# Reshaping a minibinder for a colicin immunity protein

The surface this binder covers on its target, a bacterial colicin immunity protein, combines charge with aromatic rings. One helix presents a run of glutamates and an aspartate. Beside it, a loop and a short helix carry more acidic side chains, followed by a tyrosine and a tryptophan.

Target sequence: MLERKELIDLIEQIKNFEGTEEEEDILFEKLQNLVLDPEISDYIYWTDMSSEEIADKVLAYKPIILENK

The starting design, a helical minibinder of 79 residues: SITRTVQRAVESRSADRVLSVMILLRPMIHRTMAEMARARNAGDERRLATLSMTDKLLGRLYRRAFRVRQELLREAAQQ

The two are predicted to dock like this:
Amino acid sequence: MLERKELIDLIEQIKNFEGTEEEEDILFEKLQNLVLDPEISDYIYWTDMSSEEIADKVLAYKPIILENK
Amino acid sequence: SITRTVQRAVESRSADRVLSVMILLRPMIHRTMAEMARARNAGDERRLATLSMTDKLLGRLYRRAFRVRQELLREAAQQ
Repeated sequence: MLERKELIDLIEQIKNFEGTEEEEDILFEKLQNLVLDPEISDYIYWTDMSSEEIADKVLAYKPIILENK
Repeated sequence: SITRTVQRAVESRSADRVLSVMILLRPMIHRTMAEMARARNAGDERRLATLSMTDKLLGRLYRRAFRVRQELLREAAQQ
């Protein structure tokens, strides 16, 4: 089960990320593997949504996480 | 290619042109993620691997464009 606080923390790390593009790609890929909402990039980059709002949005979209890879 | 299109926009130092490529990339990312979910559900590992490569490329281009646009907007605000 994906915990809300862990999802919020990951989104916050991505929003505030200051490392290399390669490191950011790895973080974002981790997020994408946890969510099925294809609009996740929009929430982060096109809106002023907080990390909490983004987490709640993606959890409401597809609450079933079949496998982590 | 989308890579050259994004790079030309970035090199132009135009926030509007960079925004235009971000708008172009949005539906490509949406479709790629949706197709990955379908490939995963079907157990189609070869298709999933191909889509994952596309997703990684599109994602990097999108985040690069975002960071460049934020920089250009910041510079404009300092005038």

The binder's second helix lies against target P38, E39, D42 and W46, while its third runs past target E21, E24, D25, F28, E29, Q32 and Y45. Each mutant below is made from the best design so far and compared with it, and every replacement is in the binder. All structures and effects on binding are computed estimates, untested by experiment.

## H30->D + N41->I + R60->K

Binder H30 rests against target E39 and hydrogen-bonds to D42. Binder N41 grazes target L66, and binder R60 touches target E21 and forms a salt bridge with D25. What happens when all three change?

Result: Predicted affinity falls, and the mutant has no reliable placement on the target. An aspartate facing target E39 and D42 may be repelled, but its effect cannot be separated from the other replacements.

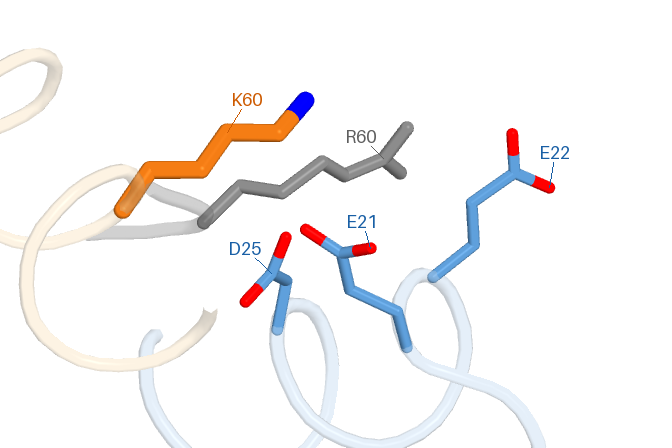
R60->K near target E21, E22 and D25, with the old side chain in gray, the new one in orange and target residues in blue. Here and below, any dashes link polar atoms that lie close in one sampled model; the text counts only contacts that most of the models share.

## R63->K

Binder R63 lies against target E24, F28 and Y45 and makes a salt bridge with D25. Can lysine do the same job?

Result: The replacement is predicted to impair binding, leaving the bound arrangement uncertain. Lysine keeps the charge, so arginine's reach and flat guanidinium group, which suits both carboxylates and aromatic rings, probably matter too.

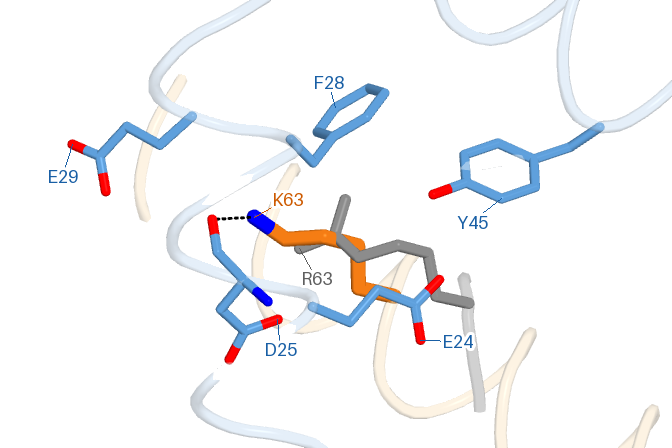
R63->K among target E24, D25, F28, E29 and Y45.

## R26->M + N41->I + R67->K

Binder R26 pairs with target D42 and leans on W46, binder N41 brushes target L66, and binder R67 pairs with target E24. How do methionine, isoleucine and lysine compare?

Result: Predicted affinity drops, and no dependable complex emerges. Methionine cannot form a salt bridge, which is one plausible cause, though none of these replacements is tested alone.

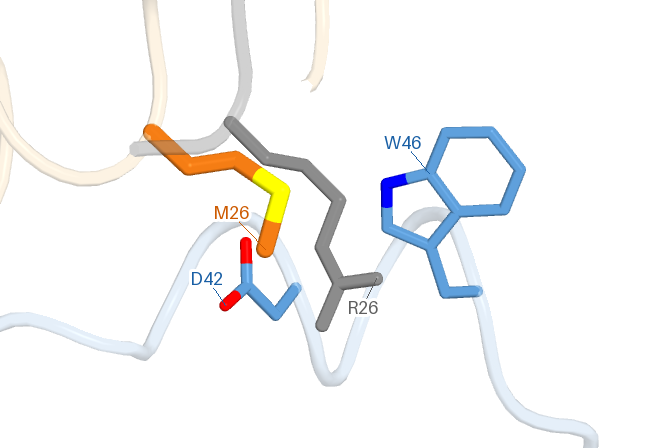
R26->M beside target D42 and W46.

## R40->M

Binder R40, on the second helix, has no consistent contact with the target. Does its charge matter?

Result: Predicted affinity is about the same, and the replacement is not kept. Methionine also finds no steady partner, although binder M33 loses its contact with target I40. This charge seems to contribute little.

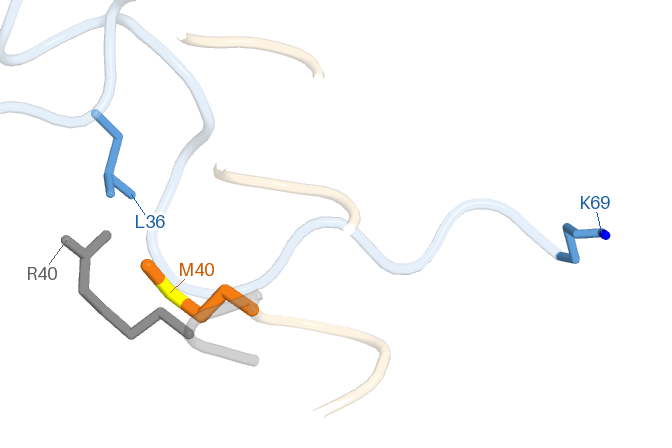
R40->M with target L36 and K69.

## R63->V

Binder R63 spans target E24, D25, F28 and Y45. Would a small hydrophobic side chain suit this partly aromatic patch?

Result: Valine is predicted to impair binding, and its contacts cannot be assigned with confidence. It has no charge to offer target D25 and is probably too short to reach the rings.

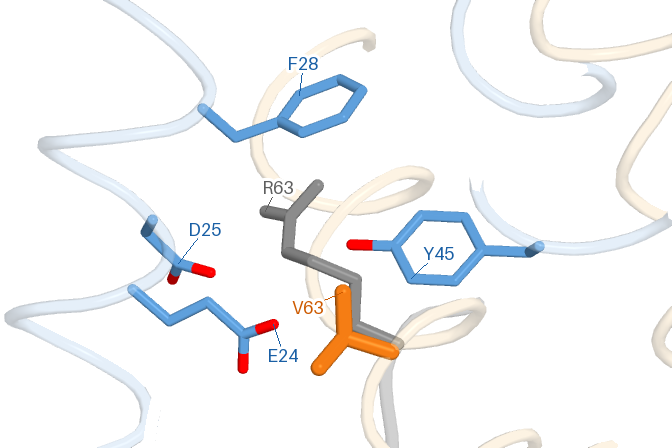
R63->V, overlaid on the earlier design's bound position, with target E24, D25, F28 and Y45.

## L19->D

Binder L19 sits early in the second helix, against target W46. What does an acidic side chain do here?

Result: Predicted affinity rises, making this the best design so far. Binder D19 still touches target W46, while binder R63 loses its close packing with target D25 but keeps the salt bridge. These contacts do not explain the gain.

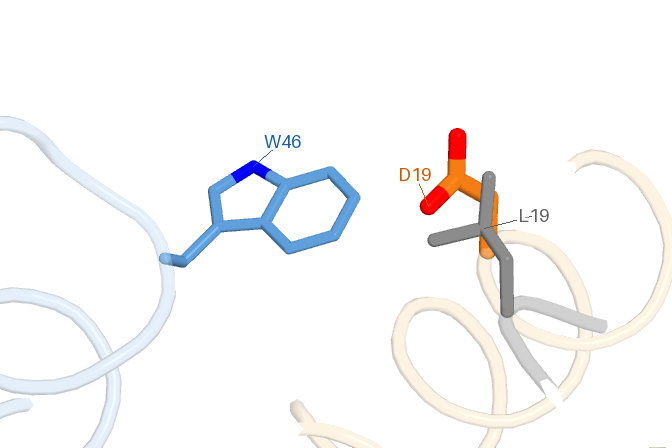
L19->D next to target W46.

## H30->Y + N41->F + G59->N

With D19 carried forward, binder H30 touches target E39 and D42 and hydrogen-bonds to the latter. Binder N41 and G59 have no regular partners. Is there room for larger residues at all three positions?

Result: Predicted affinity falls steeply, with no well-defined complex. Crowding is possible, but this mutant alone cannot show where.

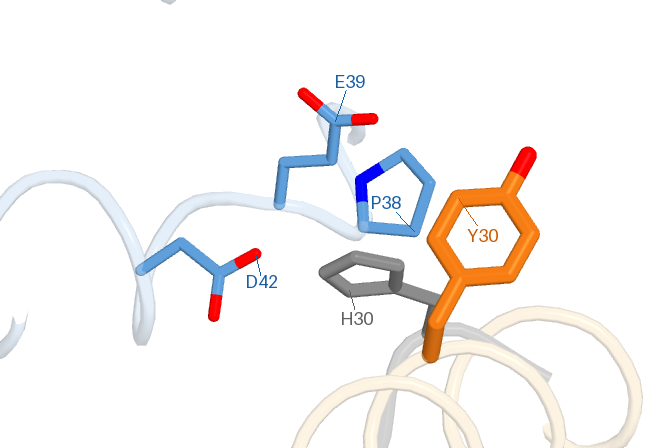
H30->Y, from the triple mutant, with target P38, E39 and D42.

## H30->Y

Here only binder H30 changes, at its site against target E39 and D42. What does tyrosine do by itself?

Result: It is predicted to impair binding severely, and the binder's position is again unresolved. Tyrosine alone could therefore account for the previous loss. In this version of the binder, the longer ring may be unable to reproduce histidine's hydrogen bond.

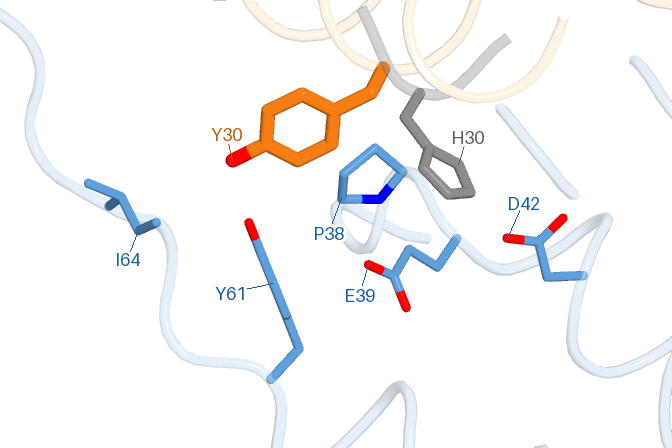
H30->Y with target P38, E39, D42, Y61 and I64.

## M33->S

Binder M33 nestles against target Q32, P38 and I40. Can a small polar residue take its place?

Result: Predicted affinity falls. Serine retains only the contact with target P38. Elsewhere, binder R67 loses a salt bridge to target E21 and gains a hydrogen bond to the backbone of target I14. The likely cost is the packing that methionine's long nonpolar chain supplies.

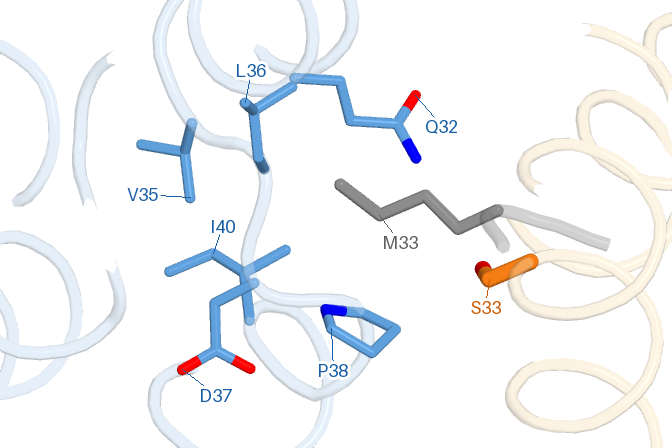
M33->S with target Q32, V35, L36, D37, P38 and I40.

## D19->R + R26->V + H30->R

Binder D19 and R26 both touch target W46. Binder R26 and H30 engage target D42, and the histidine also meets target E39. Can the positive charge be redistributed along this helix?

Result: The combination is predicted to impair binding greatly, and yields no trustworthy contacts. As with the earlier methionine, valine at position 26 removes a salt bridge, and the new arginines may be poorly placed to compensate. Any of the three could contribute.

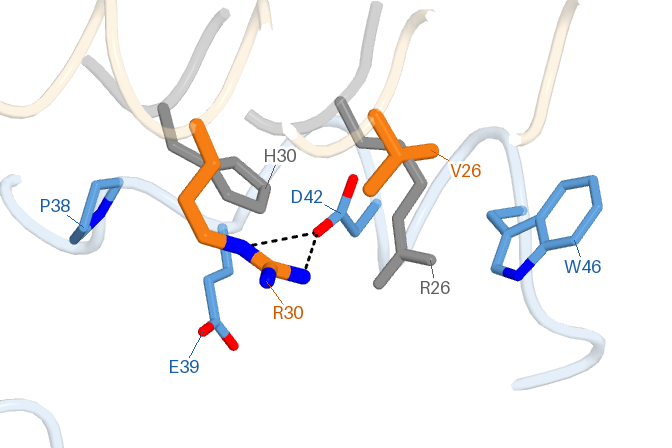
H30->R + R26->V with target P38, E39, D42 and W46.

## D16->K + Y62->F + F66->Y

Binder D16 has no steady partner, binder Y62 lies against target S41 and Y45, and binder F66 also meets target Y45. What comes of reversing a charge and exchanging the two aromatics?

Result: Together they are predicted to improve binding, and all three are carried forward. Binder F62 contacts target Y45 and W46, binder Y66 stays on target Y45, and binder K16 remains unengaged. Binder H30 switches its hydrogen bond from target D42 to E39, and binder R67 loses a salt bridge to target E21.

The rings may fit together better, or lysine may add long-range attraction to an acidic target. The credit belongs to the set.

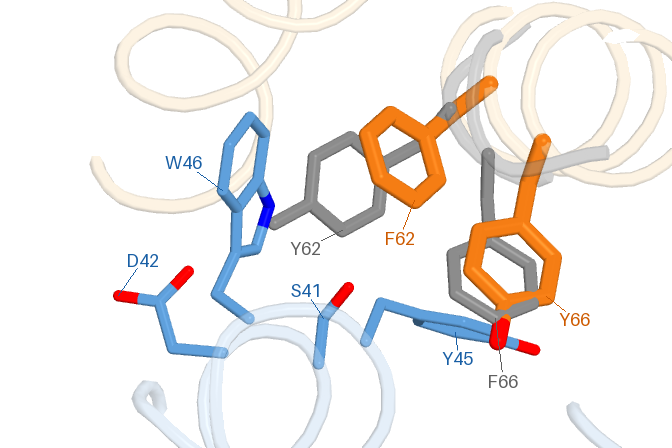
Y62->F + F66->Y with target S41, D42, Y45 and W46.

## Y66->M

The newly installed binder Y66 rests on target Y45. Will a flexible hydrophobic chain serve instead?

Result: Predicted affinity falls sharply, and the binder cannot be placed reliably. Both phenylalanine and tyrosine support this contact, which suggests that it depends on an aromatic ring.

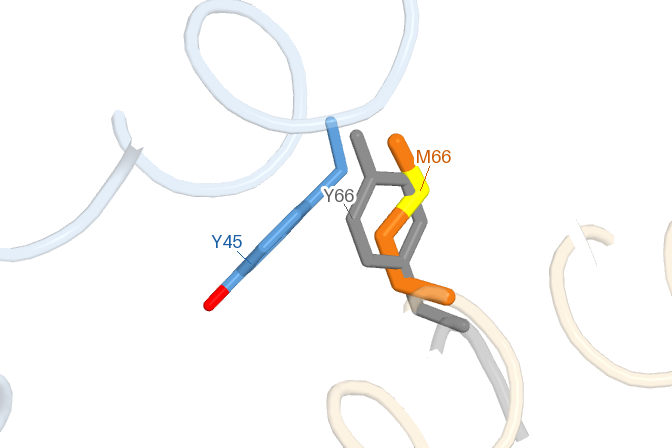
Y66->M beside target Y45.

## R67->A

Binder R67 forms a salt bridge with target E24 at one end of the interface. What follows from trimming it to alanine?

Result: There is a large fall in predicted affinity, with no clear binding mode. Alanine offers neither reach nor charge, so the lost ion pair may be an anchor for the third helix.

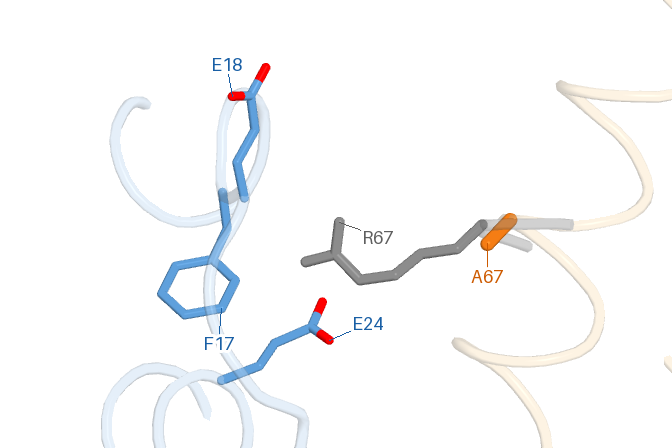
R67->A with target F17, E18 and E24.

## R63->F

Binder R63 touches target E24, F28 and Y45 while pairing with D25. Could phenylalanine make use of the neighboring rings?

Result: The replacement is predicted to impair binding heavily, and the complex is poorly defined. A rigid nonpolar ring probably leaves the target's acids without a partner. Like lysine and valine, it lacks arginine's combination of charge, length and flat surface.

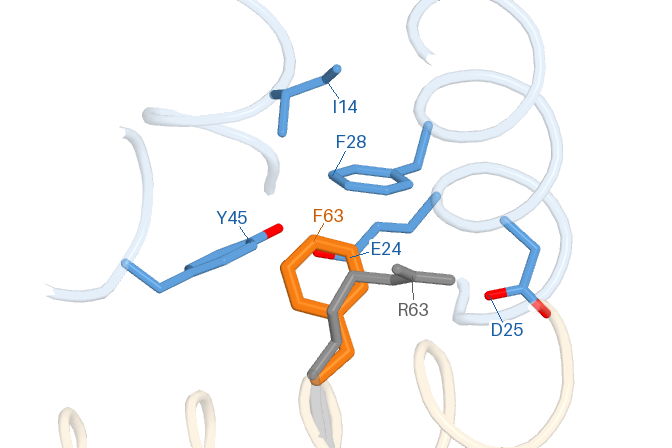
R63->F, superimposed on the earlier design's bound position, with target I14, E24, D25, F28 and Y45.

## I29->Q + D55->Y + R67->I

Binder I29 skims target S41, binder D55 hydrogen-bonds to target Q32, and binder R67 pairs with target E24. How does the interface respond to new chemistry at each?

Result: Predicted affinity plunges, and no convincing arrangement appears. Given the alanine result, losing binder R67 may be enough to explain this, so little can be concluded about the other two positions.

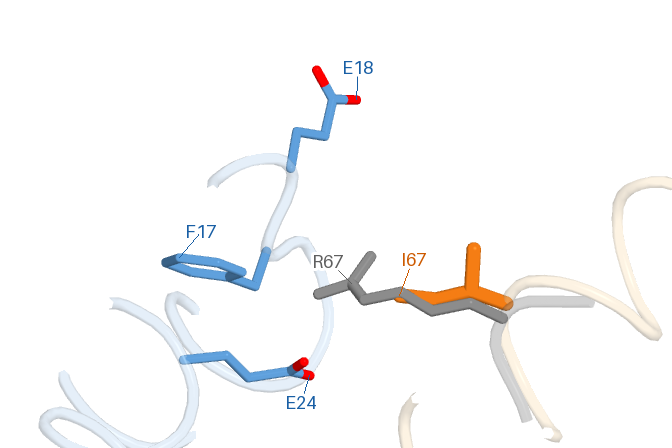
R67->I, overlaid on the earlier design's bound position, with target F17, E18 and E24.

## H30->Y

In the best design so far, binder H30 touches and hydrogen-bonds to target E39. How does tyrosine fare in a binder that carries K16, F62 and Y66?

Result: This time it is predicted to improve binding, and it is kept. Binder Y30 lies against target E39 and D42 and hydrogen-bonds to D42. Binder M33 loses its contact with target I40, and binder D55 its hydrogen bond to target Q32.

Only D16->K + Y62->F + F66->Y separates this mutant from the earlier single tyrosine mutant. Those replacements may seat the binder a little differently, giving the longer ring room. The same replacement can have opposite predicted effects in closely related designs.

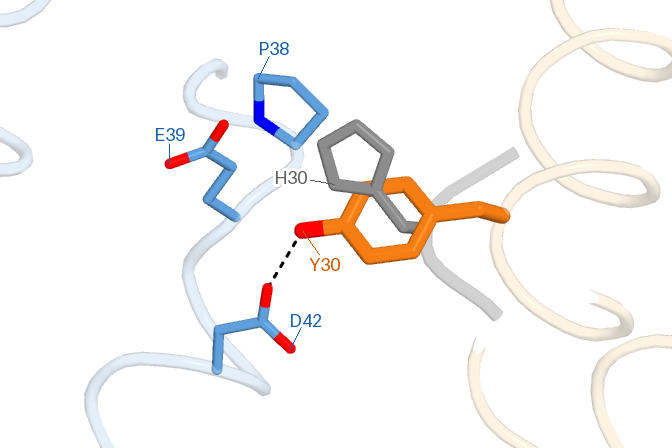
H30->Y with target P38, E39 and D42.

## Q7->R + Y30->H + E35->Q

Binder Y30 now engages target E39 and D42, while binder Q7 and E35 make no lasting contact. What if histidine returns alongside two replacements that make the binder more positive?

Result: Predicted affinity falls a long way. Binder H30 touches target P38 and E39 but lacks the hydrogen bond to D42. Binder R7 and Q35 find no partners, and binder D55 regains its bond to target Q32. Losing tyrosine is the likeliest cause, though the other replacements may add to it.

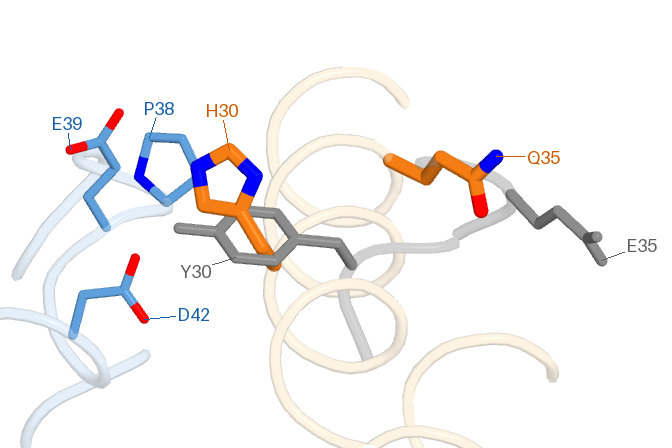
Y30->H + E35->Q with target P38, E39 and D42.

## T5->I + P27->D + Y30->K

Binder T5 and P27 have no consistent target contacts, whereas binder Y30 lies across target E39 and D42. How does a mutant with lysine facing those acids compare?

Result: Predicted affinity is essentially unchanged, so the tyrosine design stays. Binder K30 forms salt bridges with target E39 and D42, while binder I5 and D27 remain unengaged. Ion pairs may substitute for tyrosine's packing and hydrogen bond, although the accompanying replacements could mask a difference.

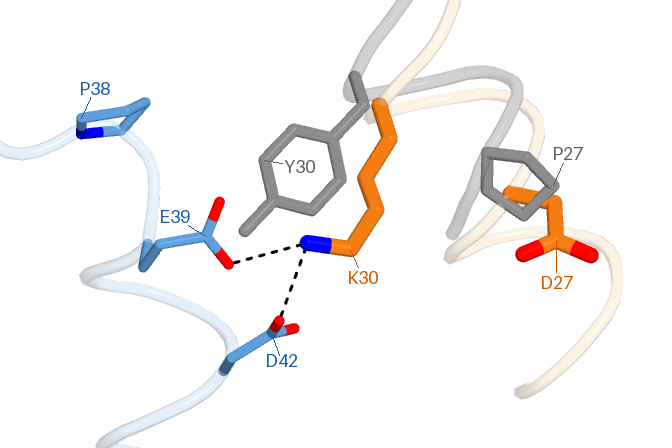
Y30->K + P27->D with target P38, E39 and D42.

## G59->N

Binder G59 lies among the third helix's interface residues but has no steady target contact itself. What does adding a side chain do?

Result: Asparagine is predicted to impair binding severely, leaving no credible bound structure. The contacts offer no explanation, but glycine may leave space needed for close approach to the target or for the binder's own packing.

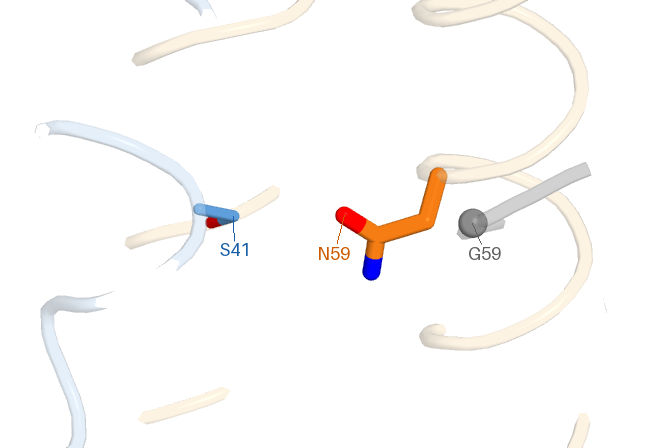
G59->N near target S41.

## The best design overall

The best design carries D16->K + L19->D + H30->Y + Y62->F + F66->Y. Its predicted binding is far better than the starting design's, and its interface is modeled with confidence.

Final sequence: SITRTVQRAVESRSAKRVDSVMILLRPMIYRTMAEMARARNAGDERRLATLSMTDKLLGRLFRRAYRVRQELLREAAQQ

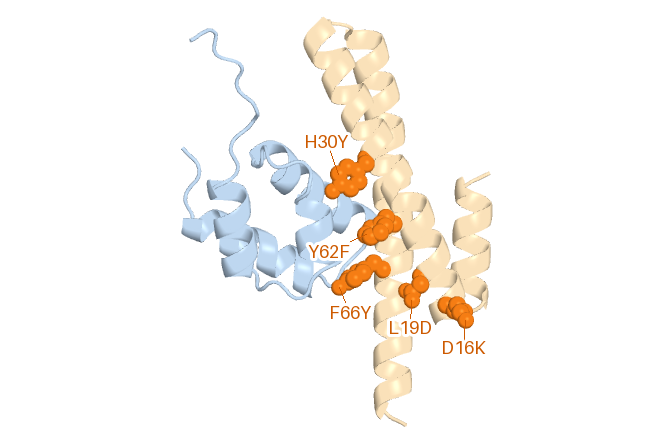
The whole final complex, with the target in pale blue, the binder in pale orange and side chains that differ from the start as orange spheres.

## What this target wants from a binder

The predictions favor long, positive side chains along the target's acidic helix. Binder K56 pairs with target E29, binder R60 and R63 with target D25, binder R64 with target E21, and binder R67 with target E24. The evidence is clearest for arginine at 63, where even lysine falls short, and at 67.

Around target Y45 and W46, the models favor aromatic rings at binder positions 62 and 66. Binder M22, I23 and R26 also cover the tryptophan, with the arginine pairing with target D42. Methionine is preferred to serine at binder position 33, against target P38. Aspartate is preferred to leucine at 19 for unclear reasons, while lysine at 16 is supported only as part of a set.

Facing target E39 and D42, binder position 30 appears to need a hydrogen-bond donor whose shape suits the rest of the design. Histidine is favored before the replacements at 16, 62 and 66, and tyrosine afterward, with lysine a possible alternative.

The predictions argue against removing the interface arginines, giving up the ring at 66 or putting a larger residue such as asparagine at 59. They also suggest that positive charge added elsewhere is no substitute for a well-placed contact.